# Side-chain edits at the interface of a minibinder and a Ycf48/Hcf136-like protein

The target was a photosynthesis system II assembly factor Ycf48/Hcf136-like domain-containing protein from a Poribacteria bacterium, possibly a single domain of it, and the binder was a 75-residue minibinder.

Target sequence: MRSREGETWHALTDTDGCPLLMDQIATDGSTFYGVCASGVYQVDNRTNTWKQIAPEIPYTVTSLAVDRNTLYVGTKHNGIFRFQRNN

Starting binder sequence: MLELLNPKKIEDGKIERVIKENRLILSNSYYDEDTGKYYINLLVEISPGKIRLYTLETDDEERIEEIEKLIEEVQ

Predicted starting complex, target first:
């Protein structure tokens, strides 16, 4: 069980200590993924920080889903993007 | 790498079967002011490891609401 019970996941910071508020969050059971204005992120369980894994999507993001090693990001008016992780 | 998926257009008469017969991964819907139409996108797994993106285009807002309710039911 993670030590942050009682606090929200979107209150974590990036690796530079800047708080990030995620618009959408999803999990694969091992970790959490988030999307916000600056890009797509994954929680680094060793440091409990948001680590950027994909760049900014230049559209309004409305949904995020994880299917195995692939992230799908839905946008308000510009379709659905796919990001396939290396591992 | 980040990749925009290429949707396949689907007719209204087939959308309920797609929703009911496949694993739904993600959906969204929106209104496009330039075309004056509503769109609903369905990302589904149609067989193991085979992912398809379908889109329905319609001018019927009530139909979009019905489809959204069906999506909630299968989820």
């Amino acid at each position: 069980m993670r030590s942050r019970e009682g606090e929200t996941w979107h209150a974590l910071t990036d690796t530079d200590g800047c708080p990030l508020l995620m618009d959408q969050i999803a999990t694969d059971g091992s970790t959490f993924y988030g999307v916000c204005a600056s890009g797509v992120y994954q929680v680094d369980n060793r440091t409990n920080t948001w680590k950027q894994i994909a760049p900014e999507i230049p559209y309004t993001v409305t949904s995020l889903a994880v299917d195995r090693n692939t992230l799908y990001v839905g946008t308000k008016h510009n379709g659905i993007f796919r990001f396939q992780r290396n591992n | 790498m980040l990749e925009l998926l290429n949707p396949k257009k689907i007719e209204d008469g087939k959308i309920e079967r797609v929703i009911k017969e496949n694993r739904l991964i993600l959906s969204n819907s929106y209104y496009d002011e330039d075309t004056g139409k509503y769109y609903i996108n369905l990302l589904v797994e149609i067989s193991p490891g085979k992912i398809r993106l379908y889109t329905l285009e319609t001018d019927d807002e009530e139909r979009i609401e019905e489809i959204e309710k069906l999506i909630e039911e299968v989820q």

The target site comprised the strand segments T62–D67, Y72–T75 and I80–Q84, together with the loop residues R68 and K76–G79. The binder faced it mainly with its first and second strands. Every structure and binding outcome below was computed rather than measured. Each trial applied edits to the best binder so far, called the baseline, and was compared with it.

## 1. L4Y + L53V

L4, in the binder's first strand, lay against target G79 and F81, while L53, in the fourth, contacted target I80. Predicted binding improved, and the variant became the baseline.

Y4 retained F81, and V53 only grazed I80. Binder L5 gained contact with F81, and N41 and L43 with I80. The smaller valine may have let its neighbours close around I80, although neither edit was tested alone.

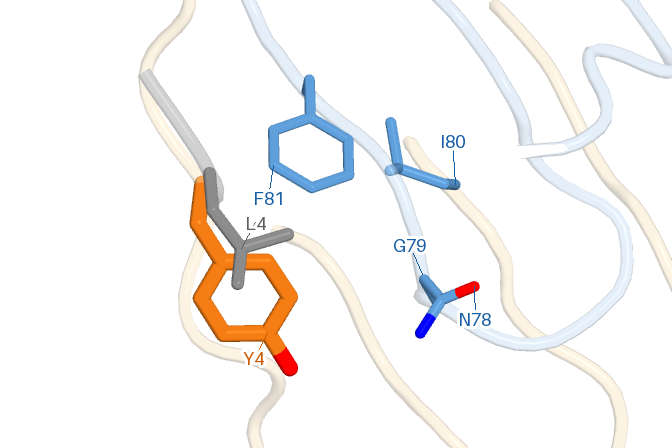
L4Y beside target G79 and F81, with the old side chain in gray, the new one in orange and target residues in blue. These views use one predicted model apiece and draw its polar contacts as dashes; the description keeps to bonds found in a majority of the models.

## 2. L2Q + E3W + R23Y + S27Y

Binder L2 rested on target F81 and F83, and S27 brushed target S63. E3 made a backbone hydrogen bond and a salt bridge with target R82, while R23 paired with target D67. With these edits, predicted binding was sharply reduced.

No reliable pose emerged. Removing both salt bridges while adding bulky rings was a plausible cause.

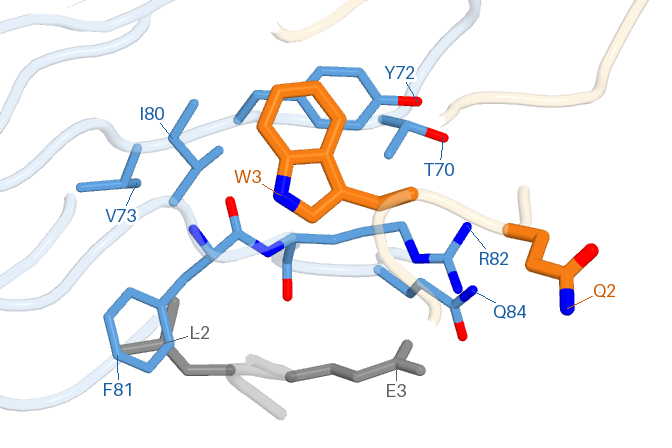
E3W and L2Q near target F81 and R82, with the variant laid onto the baseline's pose.

## 3. L2R + I25M

Binder L2, in the N-terminal loop, touched target F81 and F83, and I25, in the second strand, lay against target D67 and Y72. The variant performed far worse than the baseline in the prediction.

The binder could not be placed with confidence. Flexible methionine may have supported the strand less well than β-branched isoleucine, but arginine's share in the loss was unknown.

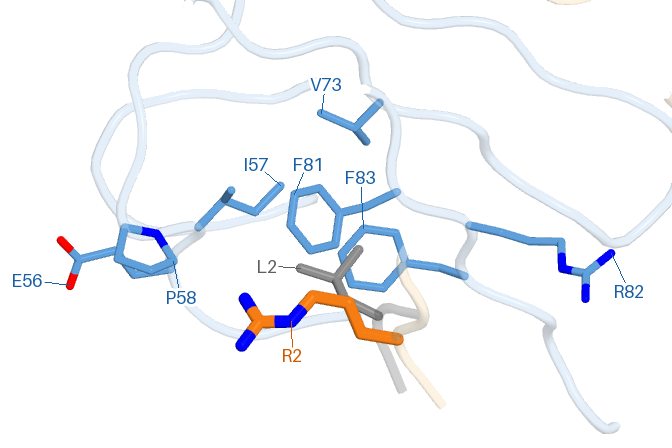
L2R near target I57, F81 and F83.

## 4. I25F + I51R

Binder I25 and I51 both contacted target Y72, and I25 also touched D67. For this pair of edits, computed binding was much lower.

Neither replacement kept Y72. R51 formed a salt bridge with D67 but approached the positive target R68, and binder E45 lost its bridge to R68. The new ion pair apparently could not offset these losses.

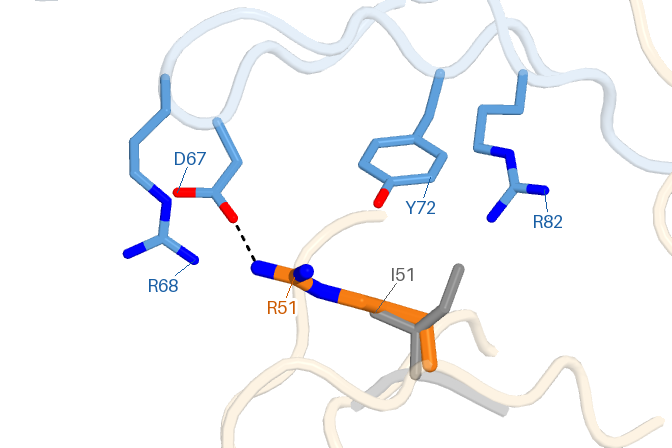
I51R among target D67, R68 and Y72.

## 5. E3H + R23H + L26F + E45S

Binder E3, R23 and E45 formed salt bridges with target R82, D67 and R68, respectively. L26 sat among target S63, L64, A65, Y72 and I80. The edits seemed to hurt predicted binding severely.

No dependable pose was found. Phenylalanine may have overfilled the space around L26, although the loss of the charged side chains could equally have been responsible.

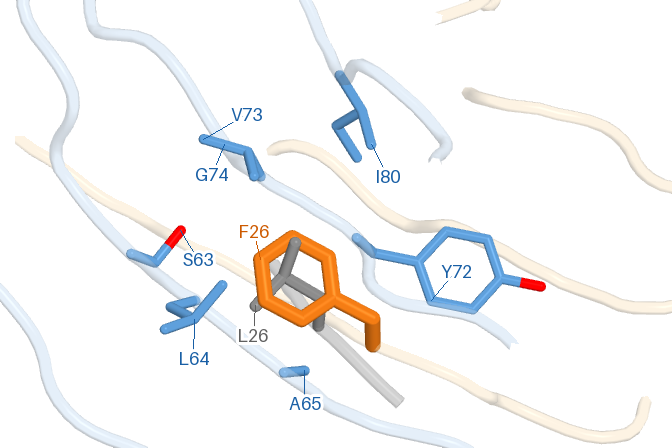
L26F among target S63, A65, Y72 and I80.

## 6. M1S + Y4K + S27V + N41D

Binder M1 brushed target R82–Q84 and S27 brushed target S63, while Y4 contacted target F81 and N41 target I80. Modelled binding improved, and these edits were carried into the baseline.

K4 lay along both N78 and F81, suggesting that a long aliphatic stem could replace the ring. S1, V27 and D41 made only slight contact. Binder N28 gained a hydrogen bond to S63 and P7 reached target G79, while L5 lost F81 and I51 loosened from Y72. Valine's preference for strands may have steadied the neighbouring N28.

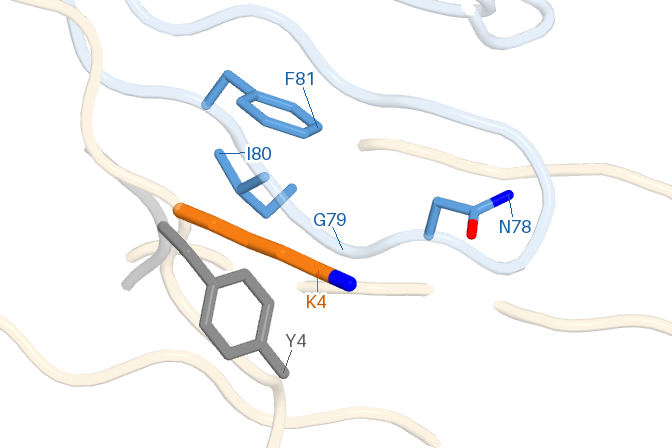
Y4K beside target N78 and F81.

## 7. E3S + L5M + E45D + I51L

Binder E3 and E45 were paired with target R82 and R68. L5 lay against target Y72 and R82 and hydrogen-bonded to the backbone of I80, while I51 grazed Y72 and R82. With the edits applied, predicted binding was maintained, and the baseline was kept.

Both salt bridges disappeared, but S3 kept the backbone bond to R82 and M5 reproduced the leucine's contacts. L51 reached Y72, and binder S1 added a backbone bond to target Q84. Either these gains compensated or the bridges mattered little.

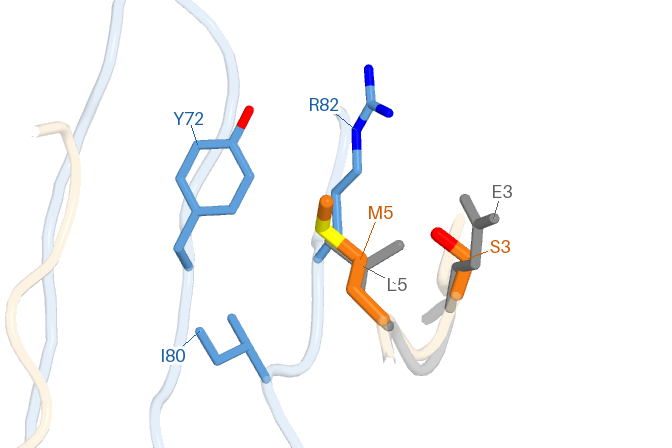
L5M and E3S beside target Y72, I80 and R82.

## 8. L5V + Y31E + D32L

Binder L5 contacted target Y72, I80 and R82. At the far end of the second strand, the Y31 backbone bonded to target K76, and D32 hydrogen-bonded to target H77. The variant was predicted to perform far worse than the baseline.

The pose shifted, none of the new residues held a stable contact, and binder K4, P7 and I25 also lost contacts. Valine may have been too short to span Y72 and R82, with the changes facing the target loop perhaps adding to the loss.

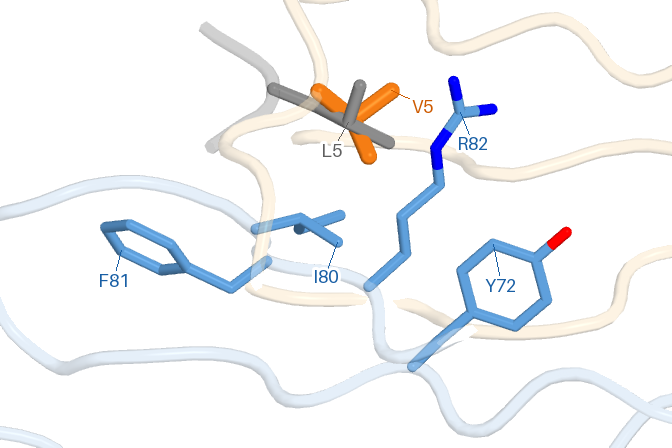
L5V relative to target Y72, I80 and R82.

## 9. E3V + N28S + Y30V

Binder E3 paired with target R82. N28 hydrogen-bonded to target T62, S63 and the T75 backbone, while Y30 lay against target K76 and H77 and bonded to the latter's backbone. For this variant, predicted binding was lower.

V3 kept only the backbone bond, S28 only T62 and V30 only K76. Since the E3 salt bridge had been dispensable in trial 7, the shortened side chains at 28 and 30 were the likelier cause.

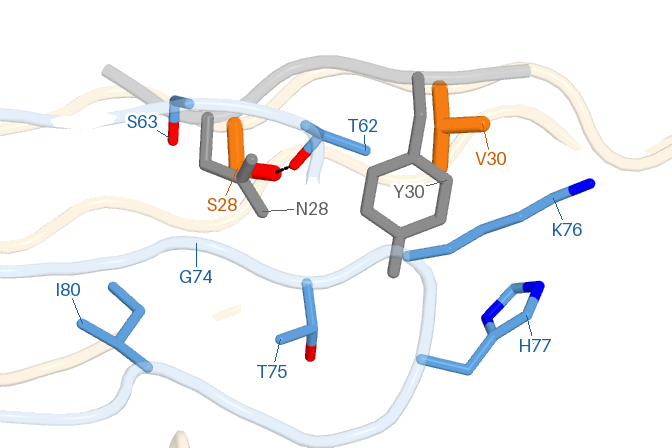
N28S and Y30V near target T62, S63, T75, K76 and H77.

## 10. R23K + D32G

Binder R23 bridged to target D67, close to the like-charged R68, and D32 bonded to target H77. The pair seemed to hurt modelled binding.

K23 preserved the salt bridge, whereas G32 hardly reached H77. The lost hydrogen bond and glycine's flexibility within a strand offered the simplest explanation.

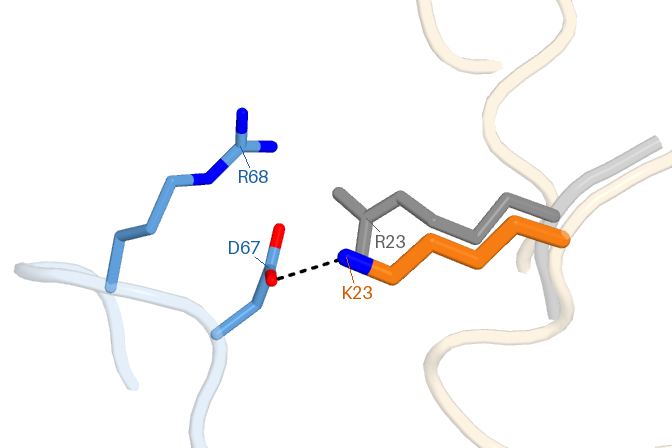
R23K beside target D67 and R68.

## 11. N28Y + E33Y + Y39L

Binder N28 bonded to target T62, S63 and T75, Y39 in the third strand touched target H77, and E33 had no lasting contact. Predicted binding deteriorated greatly.

Y28 merely rested on T62, while Y33 and L39 made no stable contact. Binder L26 lost target L64 and I80, and D32 lost its bond to H77. The ring at 28 was probably too large for this polar niche and may have displaced its neighbours.

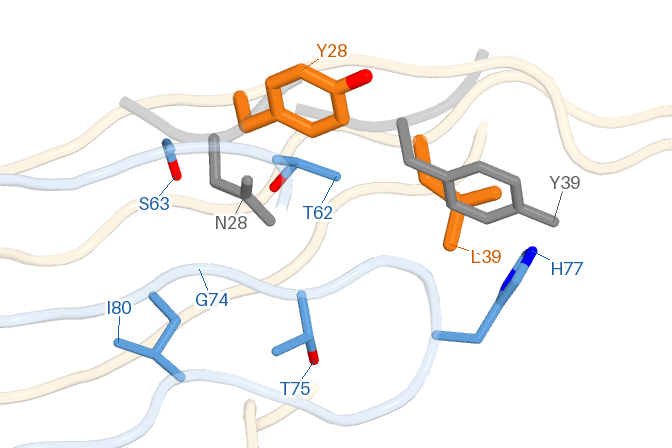
N28Y and Y39L near target T62, S63, T75 and H77.

## 12. K37L + Y39F + E68K

Binder Y39 touched target H77, whereas K37 and the helical E68 had no persistent target contact. With these edits, expected binding was maintained, and the baseline stood.

F39 still met H77, suggesting that the tyrosine hydroxyl was unnecessary. Binder L37 and K68 remained off the interface, and I51 gained contact with target Y72.

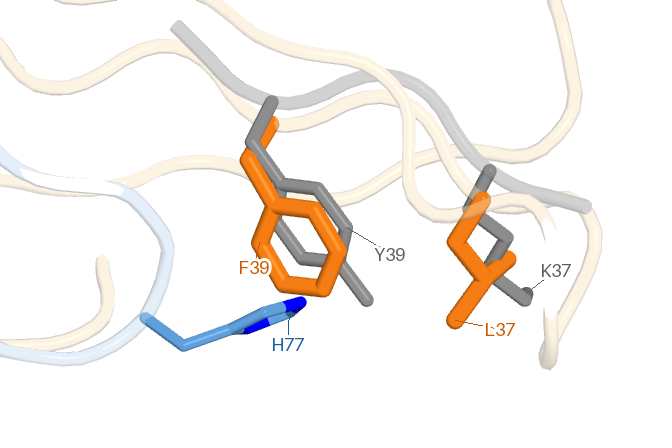
Y39F and K37L, shown with target H77.

## 13. L2D + L43V + E68K

Binder L2 lay against target I57, F81 and F83, L43 contacted target Y72 and I80, and E68 was off the interface. The variant was predicted to outperform the baseline and replaced it.

D2 kept only F83, V43 retained both partners, and K68 made no stable contact. These contacts did not explain the gain.

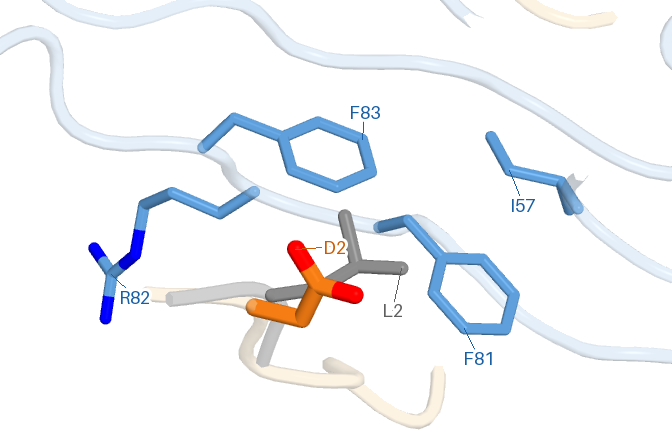
L2D near target I57, F81 and F83.

## 14. R23E + I51T

Binder R23 paired with target D67 near R68, and I51 grazed target Y72 and R82. For these edits, computed binding was lower.

T51 remained as peripheral as the isoleucine, but E23 placed a negative charge beside D67. Exchanging attraction for repulsion probably accounted for the decline.

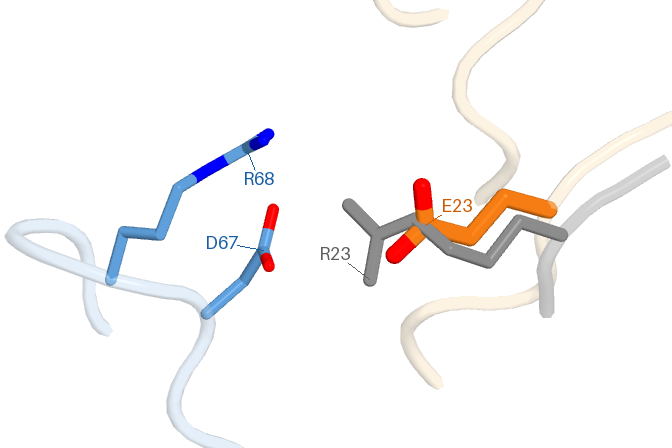
R23E beside target D67 and R68.

## 15. E3R + L5I + D32I + E45R

Binder E3 and E45 bridged to target R82 and R68, L5 contacted target Y72, I80 and R82, and D32 bonded to target H77. The combination seemed to hurt predicted binding.

The backbone bonds at 3 and 5 survived, but I5 lost its packing against Y72 and I80. I32 touched K76 and H77 without hydrogen bonding. R45 took over target D67 from binder R23 and lay close to R68. Poorer packing and arginines facing arginines may both have contributed.

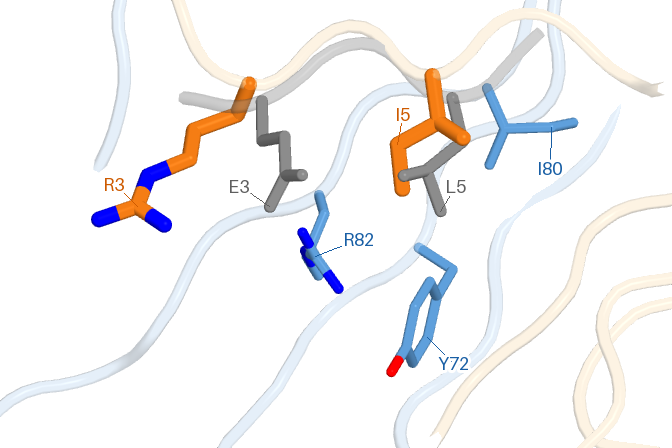
E3R and L5I beside target Y72, I80 and R82.

## 16. L5V + R23L + E33H

Binder L5 met target Y72, I80 and R82, R23 paired with target D67, and E33 in this baseline formed a salt bridge with target K76. Modelled binding deteriorated sharply.

The binder adopted another pose, in which none of the new residues held the target. L5V had also accompanied a displaced pose in trial 8, which strengthened the case against valine without isolating it.

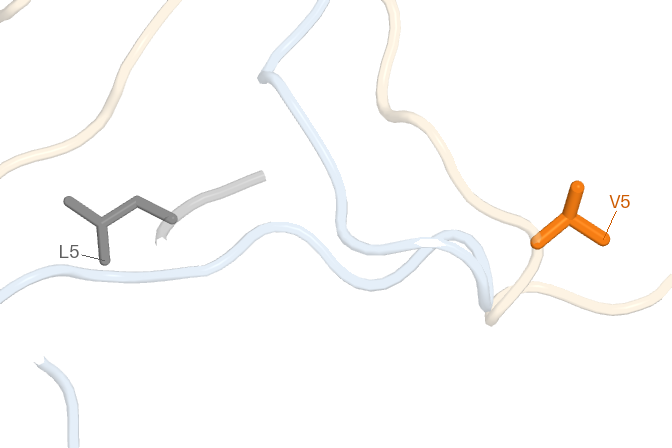
L5V, with the two binders superimposed and no target residue drawn.

## 17. L5N + Y30E + E33I + E45F

Binder L5 lay among target Y72, I80 and R82, Y30 rested on target K76 and H77, and E33 and E45 bridged to K76 and R68. With these edits, predicted binding was greatly reduced.

No credible pose remained. A polar amide probably suited the largely nonpolar surroundings of position 5 poorly, though the Y30 ring and both bridges were removed as well.

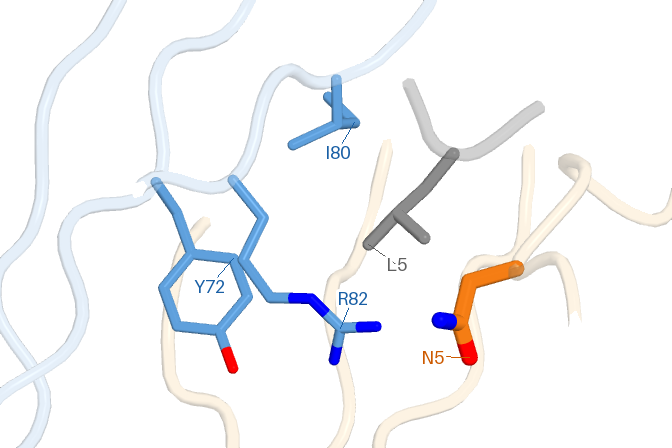
L5N near target Y72, I80 and R82, with the variant laid onto the baseline's pose.

## 18. D2P + L26P + V43L

Binder D2 touched target F83, L26 sat among target S63–A65, Y72 and I80, and V43 contacted Y72 and I80. The variant performed worse than the baseline in the prediction.

P2 and L43 kept their predecessors' contacts, but P26 retained only A65. Proline probably underfilled the space and distorted the strand, outweighing new contacts from binder Y30, G49 and I51.

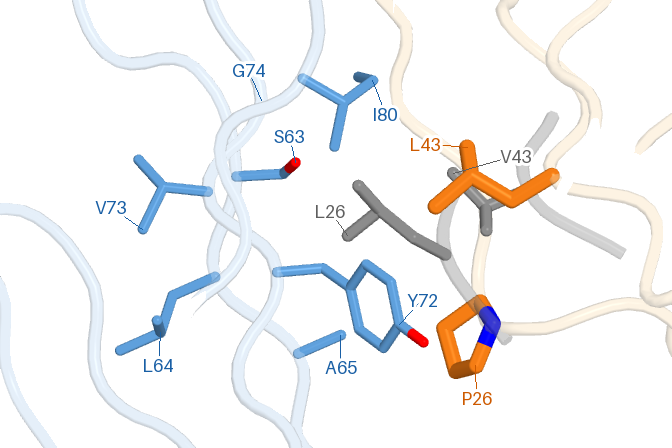
L26P and V43L near target A65, Y72 and I80.

## 19. D2L + N28E

Binder D2 touched target F83, while N28 bonded to target T62, S63 and the T75 backbone and lay against G74 and I80. For this pair, predicted binding was much lower.

L2 regained target I57 and F81. E28 still bonded to T62 and S63 but lost T75 and I80, and binder K4, L26 and Y30 each lost interactions. Leucine had occupied position 2 in earlier baselines, making N28E the likelier cause: glutamate is longer and cannot donate a hydrogen bond to a backbone carbonyl.

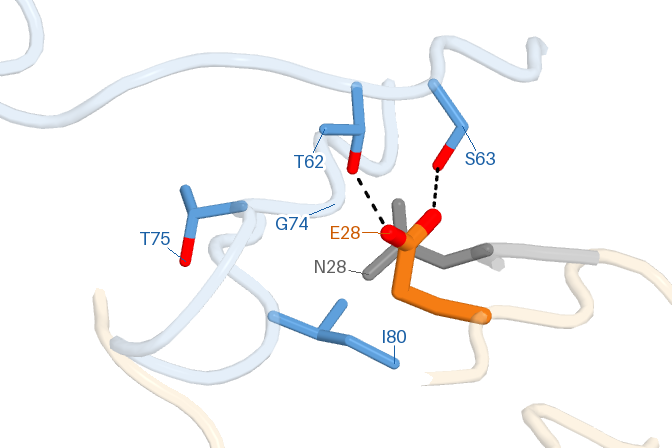
N28E among target T62, S63, G74 and T75.

## The final design and the target's preferences

The best design came from trial 13 and differed from the start by M1S + L2D + L4K + S27V + N41D + L43V + L53V + E68K. It was predicted to bind far better than the starting binder, with a confidently modelled interface.

Final binder sequence: SDEKLNPKKIEDGKIERVIKENRLILVNSYYDEDTGKYYIDLVVEISPGKIRVYTLETDDEERIEEIKKLIEEVQ

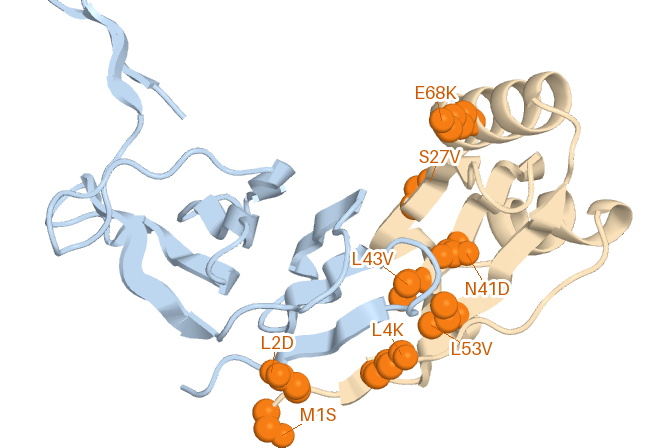
The final complex, with the target in pale blue, the binder in pale orange and side chains that differ from the start as orange spheres.

Because edits always came in groups, preferences at single positions remained inferences. The predictions favored a first strand whose backbone paired with target R82 and I80 through binder positions 3 and 5. Around target Y72 and I80, they favored aliphatic side chains: leucine or methionine at 5, isoleucine at 25, leucine at 26 and valine or leucine at 43. Lysine at 4 suited target N78 and F81, while position 2 did not need to be hydrophobic.

On the polar side, the predictions favored asparagine at 28 for target T62, S63 and T75. Tyrosine at 30, aspartate at 32 and an aromatic ring at 39 suited the target's K76–H77 loop. Arginine at 23 complemented target D67, whereas the salt bridges from binder E3 and E45 appeared replaceable when other contacts were gained.

The predictions disfavored variants with β-branched or polar residues at 5, a ring or proline at 26, any tested replacement of N28, or a negative charge facing target D67. The gains came from edits around L5, L26 and N28 that left those residues in place.